# Fitting a nanobody to the strands and loops of Mhar_0009

A surface that mixes exposed backbone, positive charge and a little hydrocarbon poses a difficult chemical problem. A binder must cover the nonpolar atoms while replacing the hydrogen bonds that the polar ones would otherwise make with water. The UPF0235 protein Mhar_0009, from Methanotrichaceae, offers such a site, and the binder here is a nanobody. All structures and outcomes below are computed by a structure prediction model, so real binding may differ.

Target sequence: MISPEDAREAIDPHPQGVLIRFEVAPGSSRLLVPSGYNPWRKALEAKLTERAERGRANQQLESAVAEIFGIPSHRVQVASGTKSYRKAVIVLGVGPEEAARRLAAGGLPAP

Starting nanobody: QVQLVESGGGLVQAGGSLRLSCAASGIIFSDSNMAWYRQDPGKQRALVARISIDGNTYYDDSVKGRFTISRDNAKNTVHLQMNSLKPEDTAVYYCNALDDDTFRMYWGQGTQVTVSS

Backbone model:
Amino acid sequence: MISPEDAREAIDPHPQGVLIRFEVAPGSSRLLVPSGYNPWRKALEAKLTERAERGRANQQLESAVAEIFGIPSHRVQVASGTKSYRKAVIVLGVGPEEAARRLAAGGLPAP
Amino acid sequence: QVQLVESGGGLVQAGGSLRLSCAASGIIFSDSNMAWYRQDPGKQRALVARISIDGNTYYDDSVKGRFTISRDNAKNTVHLQMNSLKPEDTAVYYCNALDDDTFRMYWGQGTQVTVSS
Repeated sequence: MISPEDAREAIDPHPQGVLIRFEVAPGSSRLLVPSGYNPWRKALEAKLTERAERGRANQQLESAVAEIFGIPSHRVQVASGTKSYRKAVIVLGVGPEEAARRLAAGGLPAP
Repeated sequence: QVQLVESGGGLVQAGGSLRLSCAASGIIFSDSNMAWYRQDPGKQRALVARISIDGNTYYDDSVKGRFTISRDNAKNTVHLQMNSLKPEDTAVYYCNALDDDTFRMYWGQGTQVTVSS
């Protein structure tokens, strides 16, 4: 589990919600979002089963993050790092503190 | 010092067209994901269209088929072609840059688009 404090370090404000930094490992044996926290990059880690071609890993990341927040996938977008392991993900309709709490819980249902 | 300068806004009749331009300086433009946002009075800026460093595009559902985002890396410009304009398209439009490496986000000052019925 990632602490809420560490998750908060990976989050910046966005006019419609938050921007979250991720570092992804595509082609992993299992899907785990988040899978850890990189303090040097101030980014959450994620293991994705999709490969990093033709946007498949990005789409999987968007869907997994949307599930963590309980929102439609079109409200989650990889906005930066489309060809890199480092991603900026915009999540609409949430504040930084709620985002940190949900990411730290690892997709557990809201109370 | 980063500067994003929008131009091409103005007053146009419904059904008309406008082309917004954004000139960027002080950034590595080819490393920046570019976007257009709009702001209605009293509301947050809302995404209209985005174009990534590799040219992949995204459009809000309300503008699909009517608006086209494009970029010219040689001239450090991003454009929004706005066709079939409607009164509800009236807003201040902002150029936005998101650096693909540092994830810093930069904003222009905005350009007014007004669509009369």

Residues are numbered sequentially along each chain, not by an antibody scheme. In the starting complex, the nanobody's framework meets target H14, P15 and Q16. CDR1 and CDR2 lie along the target's stretch from Q77 to T82, and CDR3 reaches across L19, R21 and R86 to A88. Each design makes substitutions in the template, the best nanobody so far, and is compared with it.

## 1. D100K

Replacing this CDR3 aspartate with lysine puts the design behind in the prediction. D100 hydrogen-bonds to target S80 and the backbone of G81, whereas the lysine variant cannot be placed confidently on the target. Lysine is longer and its side chain cannot accept hydrogen bonds, which probably makes it a poor partner for this loop.

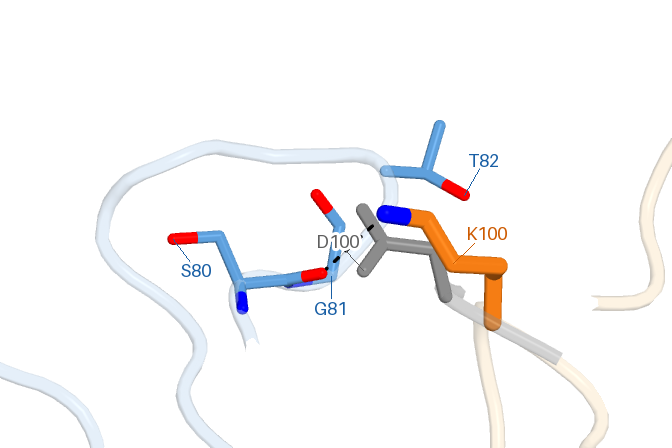
D100K beside target S80, G81 and T82, with the old side chain gray, the new one orange and target residues blue. Each close-up shows one of several predicted models, with close polar atoms joined by dashes; the text counts only contacts that most of the models share.

## 2. L98Y/D101K

This pair of CDR3 substitutions comes out far behind, with no reliable model of the complex. In the template, L98 rests on target L19, A79 and S80, and D101 forms a salt bridge with target R86. Tyrosine may crowd the first site and lysine may be repelled at the second, but their effects cannot be separated.

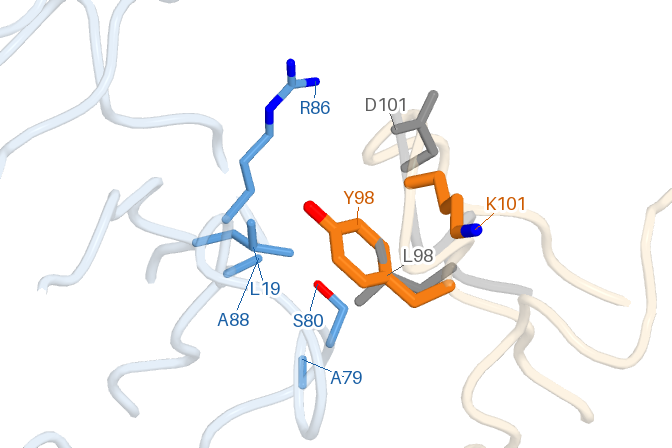
L98Y/D101K with target L19, A79, S80, R86 and A88.

## 3. D100E

With glutamate at position 100, the design comes out about level, and the template stays. E100 keeps the hydrogen bonds to target S80 and G81, although neighboring D101 loses its salt bridge to target R86. Taken with the lysine result, this suggests that the carboxylate matters more than its exact reach.

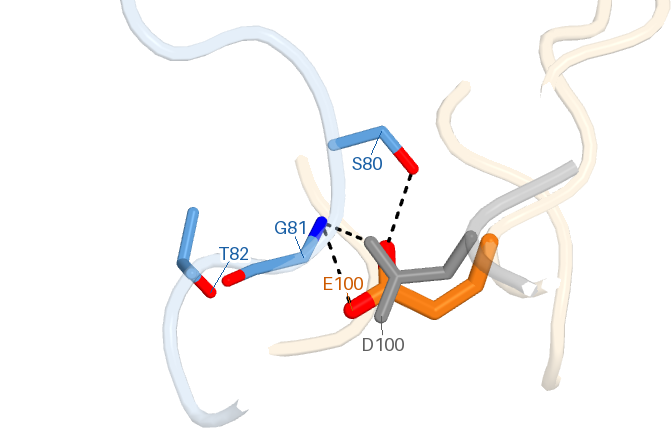
D100E next to target S80, G81 and T82.

## 4. N33D

The CDR1 substitution N33D leaves the prediction essentially unchanged and is not kept. N33 hydrogen-bonds to target S80 and the backbone of A79, while aspartate only grazes them. Nanobody R50 and D54 also lose hydrogen bonds, but D31, I53 and D100 gain contact with target T82, which may compensate.

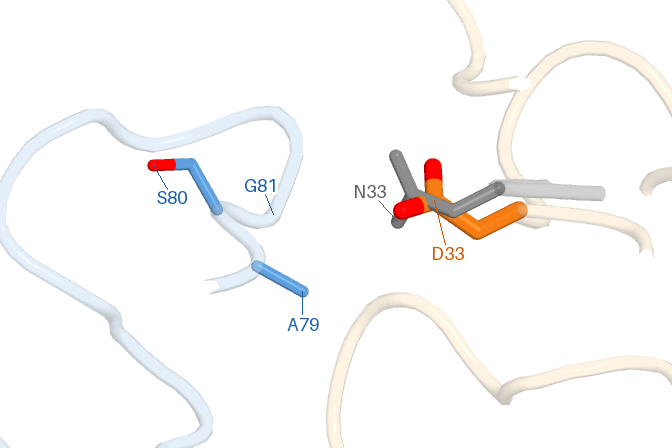
N33D near target A79, S80 and G81.

## 5. R50G/L98V

Shortening both side chains leaves the design far behind, and its position on the target becomes uncertain. Glycine removes the CDR2 arginine that hydrogen-bonds to target Q77 and lies against A79. Valine has less reach than leucine toward target L19. Either loss could be responsible.

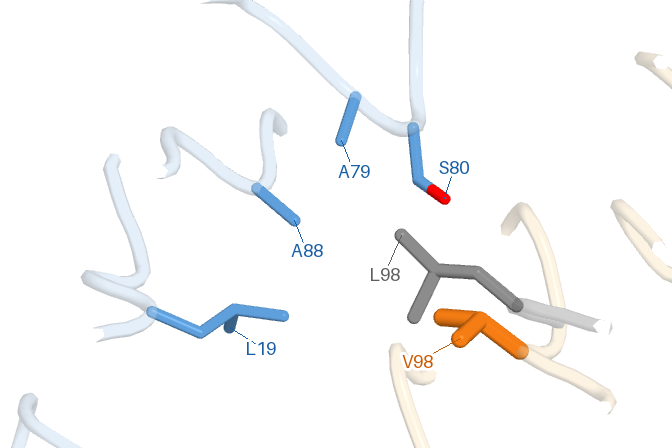
The L98V substitution among target L19, A79, S80 and A88.

## 6. N33I

Isoleucine at position 33 comes out ahead in the prediction and enters the template. It gives up asparagine's hydrogen bonds and simply rests against target S80. Nanobody L98 also loses contact with target A79 and S80, and D100 loses its hydrogen bond to S80. These contacts do not explain the gain, but they suggest that the hydrogen bonds of N33 are dispensable.

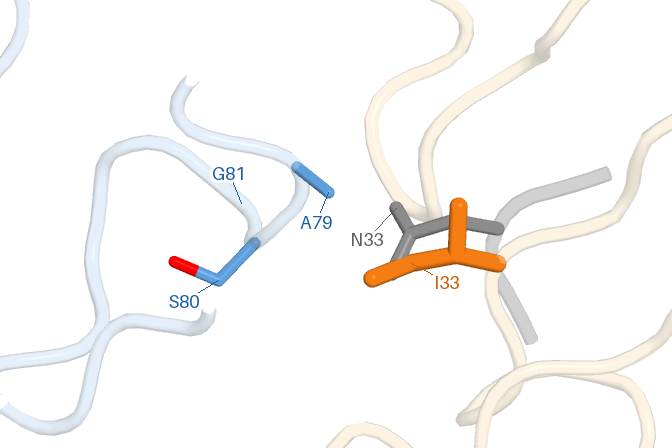
N33I alongside target A79, S80 and G81.

## 7. I53L/D54A

The design with these adjacent CDR2 substitutions falls behind. I53 only brushes target G81, while D54 hydrogen-bonds to target T82, and neither replacement holds a steady contact. The missing carboxylate is the likelier cause, although this pair cannot establish that.

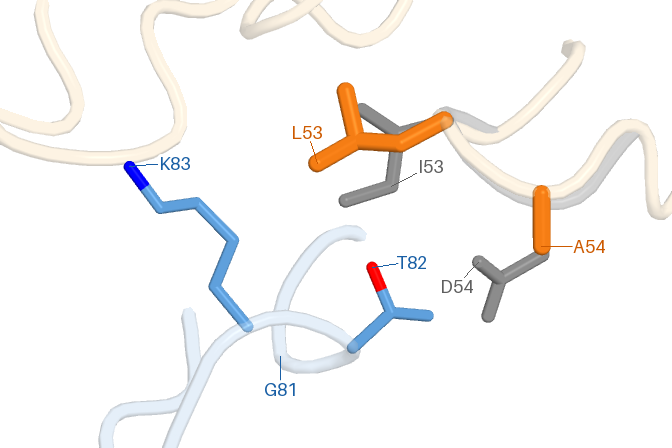
I53L/D54A near target G81, T82 and K83.

## 8. S52T/T102W

Together, S52T and T102W come out ahead, and both are carried forward. In CDR2, T52 touches target G81, where serine had no lasting contact. In CDR3, T102 only skimmed target R86, but tryptophan lies against R41 and K42. The backbone hydrogen bond of nanobody D101 moves from target R86 to R41.

A broad aromatic ring suits the long hydrocarbon stems of arginine and lysine. That added surface plausibly helps, though the credit belongs to the pair.

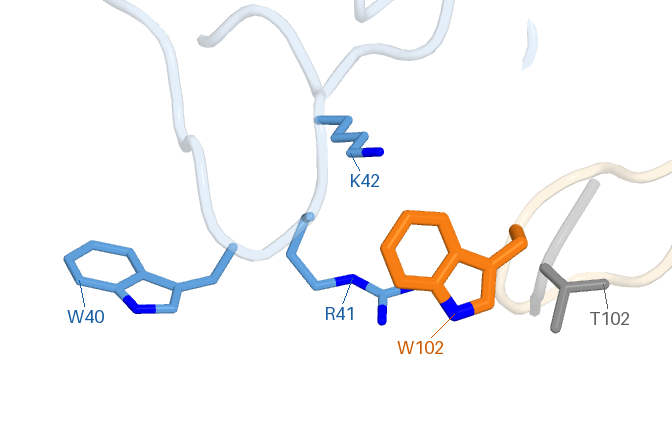
The T102W substitution with target W40, R41 and K42.

## 9. T52H/N56E

These CDR2 substitutions finish about even with the template and are set aside. Histidine contacts target A79 in place of G81, and E56 loses asparagine's faint touch on G81 and T82. Nanobody D31, I53 and D100 gain contacts on that loop while I33, R50 and F103 lose some of theirs, so the interface seems to rearrange without net benefit.

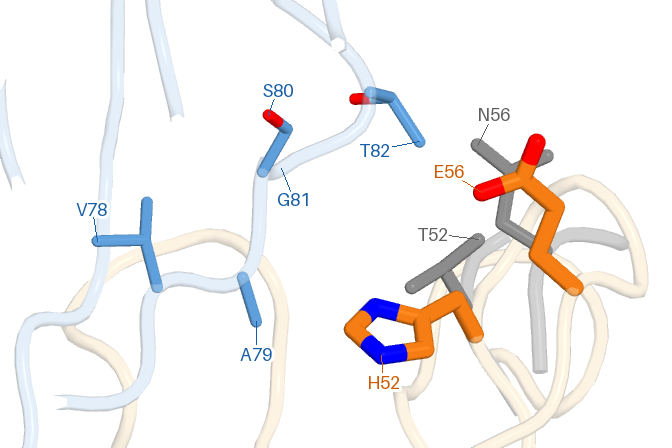
T52H/N56E along the target stretch from V78 to T82.

## 10. F103M

Methionine in place of the CDR3 phenylalanine comes out behind. Both side chains contact target R21, R86, K87 and A88, although nanobody W102 now loses touch with target K42. A flat, rigid ring probably fills this patch better than a flexible chain. Touching the same neighbors does not guarantee an equally good fit.

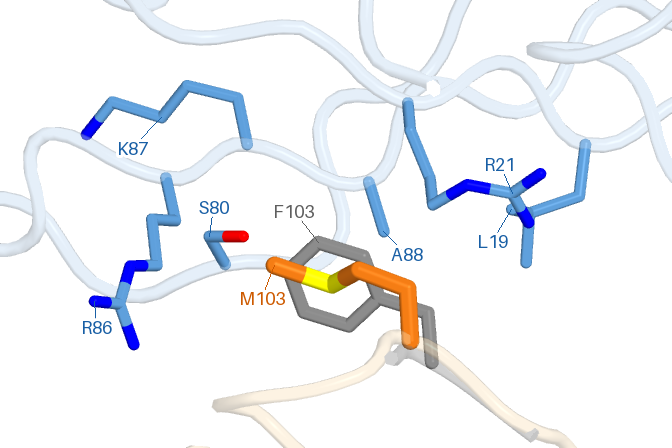
F103M amid target L19, R21, S80, R86, K87 and A88.

## 11. W102T/F103L

Removing both of these aromatic rings puts the design far behind in the prediction. L103 keeps the neighbors of phenylalanine, but T102 leaves target R41 and K42 and only grazes R21. The backbone hydrogen bond of nanobody D101 returns to target R86, and nanobody R104 approaches the like-charged target R21. Lost packing and repulsion may both contribute.

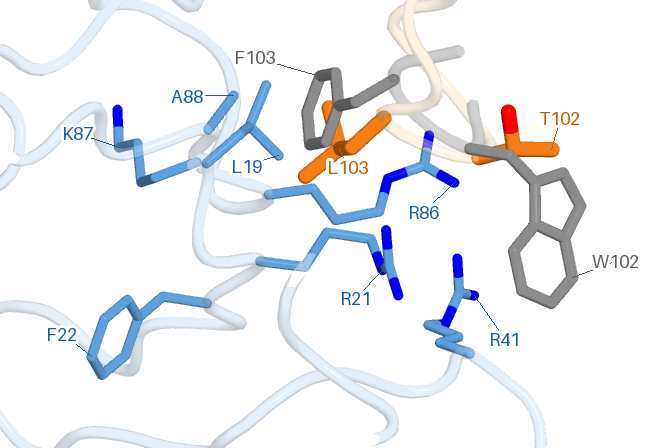
W102T/F103L with target L19, R21, F22, R41, R86, K87 and A88.

## 12. D101W

Tryptophan at position 101 comes out neither ahead nor behind, so aspartate remains. D101 forms salt bridges with target R41 and R86. W101 lies against those arginines instead and keeps the backbone hydrogen bond to R41, while nanobody D100 takes up a salt bridge with R86. The charge at 101 appears replaceable when packing and a neighboring acid make up for it.

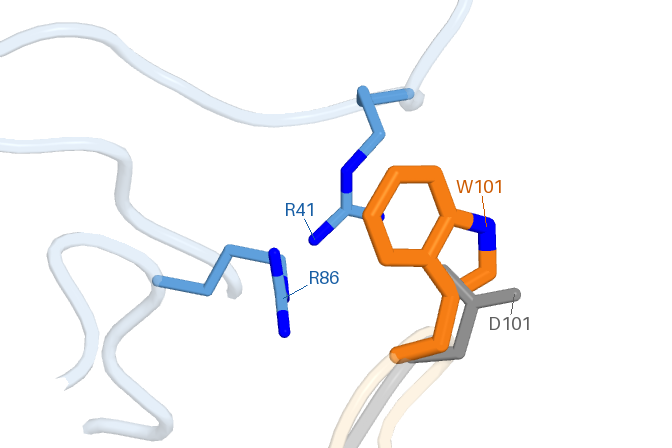
D101W beside target R41 and R86.

## 13. T52S/L98I

The prediction is much the same for T52S/L98I, and the template is unchanged. S52 gives up threonine's contact with target G81 and just brushes A79, while I98 meets target L19 more lightly than leucine does. Tolerance of serine hints that tryptophan supplied most of the gain in design 8, though L98I complicates the comparison.

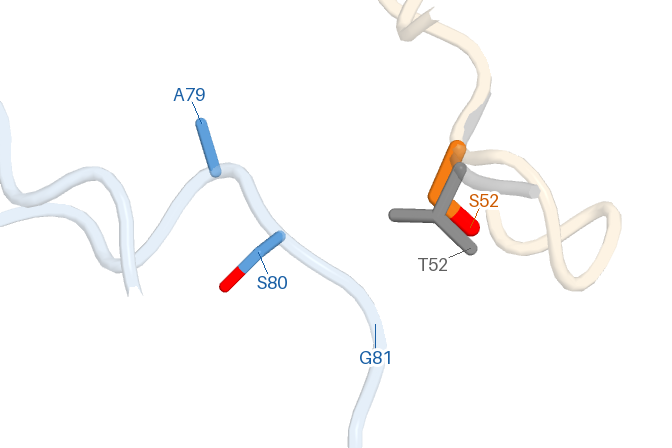
The T52S substitution near target A79, S80 and G81.

## 14. L98A

On its own, L98A comes out far behind. The template's leucine packs against target L19, and with only a methyl group in its place the model finds no dependable binding position. Isoleucine was tolerated, whereas the designs containing valine or tyrosine fell far behind. Position 98 therefore seems to need an aliphatic side chain of about leucine's size.

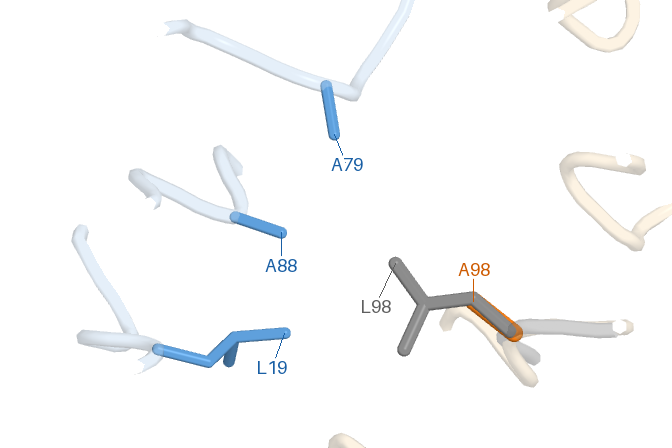
L98A laid onto the template's pose, with target L19, A79 and A88.

## 15. Y58W/W102R

This combination draws level with the template and is not adopted. In CDR2, either ring at 58 makes only glancing contact with target Q77. R102 lies against target R41 and K42, as tryptophan did, and adds packing and a backbone hydrogen bond with R21. These gains may be offset by its charge sitting near K42 and by the loss of nanobody D101's bonds to target R41 and R86.

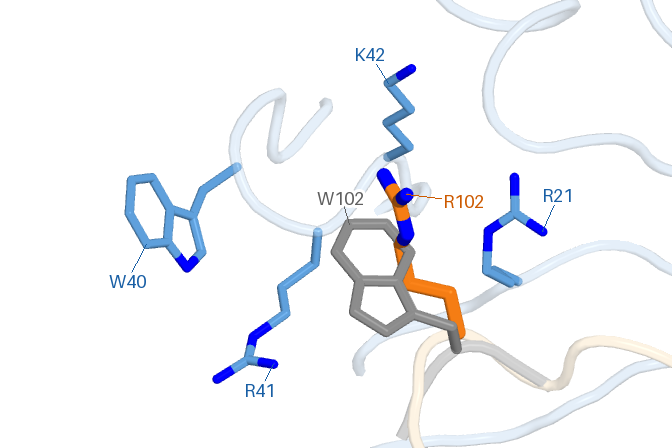
The W102R substitution among target R21, W40, R41 and K42.

## 16. I33N/T57I

Restoring asparagine at 33 while placing isoleucine at 57 brings the design out ahead, and it becomes the template. N33 only skims target A79, S80 and G81, where isoleucine packed against S80. Neither residue at 57 in CDR2 touches the target consistently.

Elsewhere, nanobody D54 settles against target G81, N56 hydrogen-bonds to T82, and L98 regains A79, while W102 loses K42. Since isoleucine at 33 was favored earlier, T57I may be helping indirectly by adjusting CDR2, but it is not tested alone.

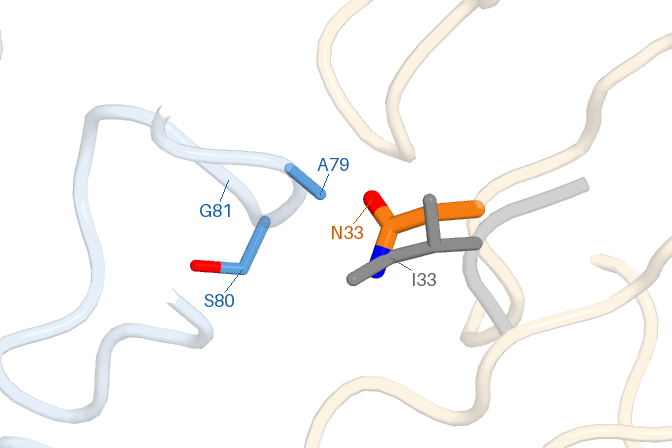
The I33N substitution next to target A79, S80 and G81.

## 17. R50G/M105Y

With R50G/M105Y, the design drops far behind and yields no trustworthy arrangement of the two proteins. Glycine again removes the contacts with target Q77 and A79, and tyrosine replaces a CDR3 methionine that rests on target H14. Both designs containing R50G fare poorly, which points toward the arginine, although each carries another substitution.

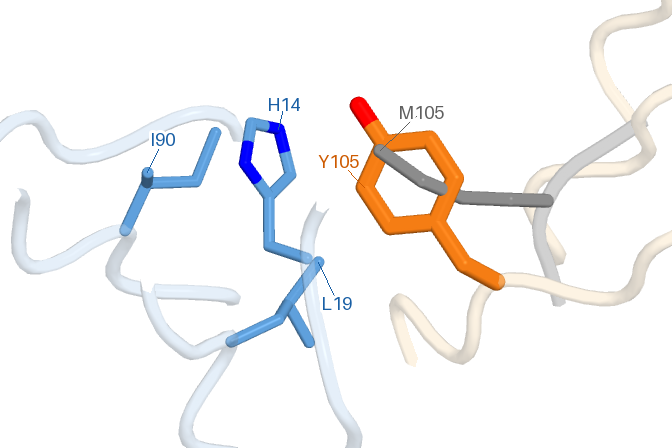
The M105Y substitution with target H14, L19 and I90.

## 18. D54T

Threonine at position 54 comes out far behind in the prediction. In this template, D54 hydrogen-bonds to target T82 and to the backbone of both T82 and K83. T54 bonds to the backbone of G81 instead, and nanobody N56 also loses its hydrogen bond to T82. A carboxylate can accept bonds from several directions, a role that neither threonine nor the earlier alanine seems able to fill.

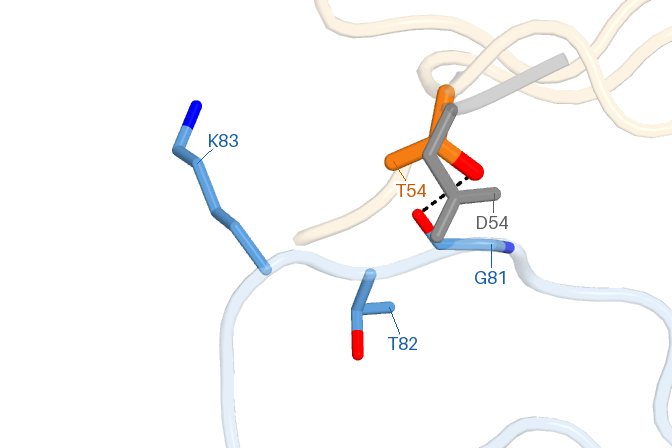
D54T at the target loop of G81, T82 and K83.

## The resulting nanobody

Design 16 is the best overall. It differs from the start by S52T/T57I/T102W and comes out far ahead of it, with a confidently predicted interface.

Final sequence: QVQLVESGGGLVQAGGSLRLSCAASGIIFSDSNMAWYRQDPGKQRALVARITIDGNIYYDDSVKGRFTISRDNAKNTVHLQMNSLKPEDTAVYYCNALDDDWFRMYWGQGTQVTVSS

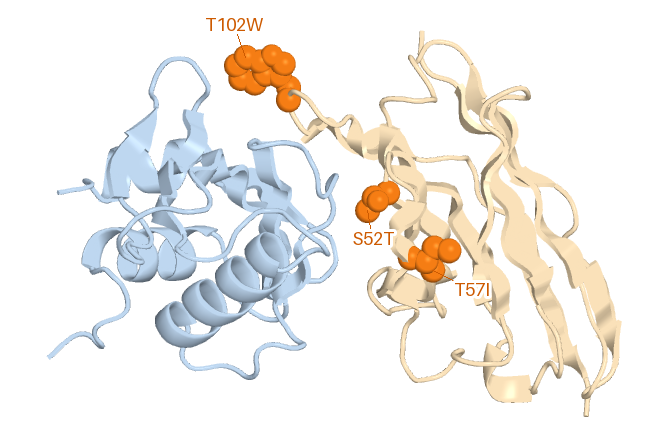
The whole final complex, with the target pale blue, the nanobody pale orange and side chains that differ from the start as orange spheres.

## What this target wants from a binder

The predictions favor a nonpolar center in CDR3, with a leucine-sized aliphatic side chain at 98 against target L19 and an aromatic ring at 103 against R21, R86, K87 and A88. A large side chain at 102, tryptophan in the best design, extends the interface to target R41.

At the target loop from S80 to K83, they favor carboxylates, with aspartate at nanobody position 54 and either acid at 100. R50 is worth keeping for its bond to target Q77, as is the isoleucine at 57 that accompanied an improvement. Positions 33, 52 and 101 allow more variety. The framework contacts with target H14, P15 and Q16 are present at both start and finish but are not tested.

The predictions argue against shrinking 98, replacing the ring at 103 with an aliphatic chain, removing the carboxylate at 54, or putting lysine at 100.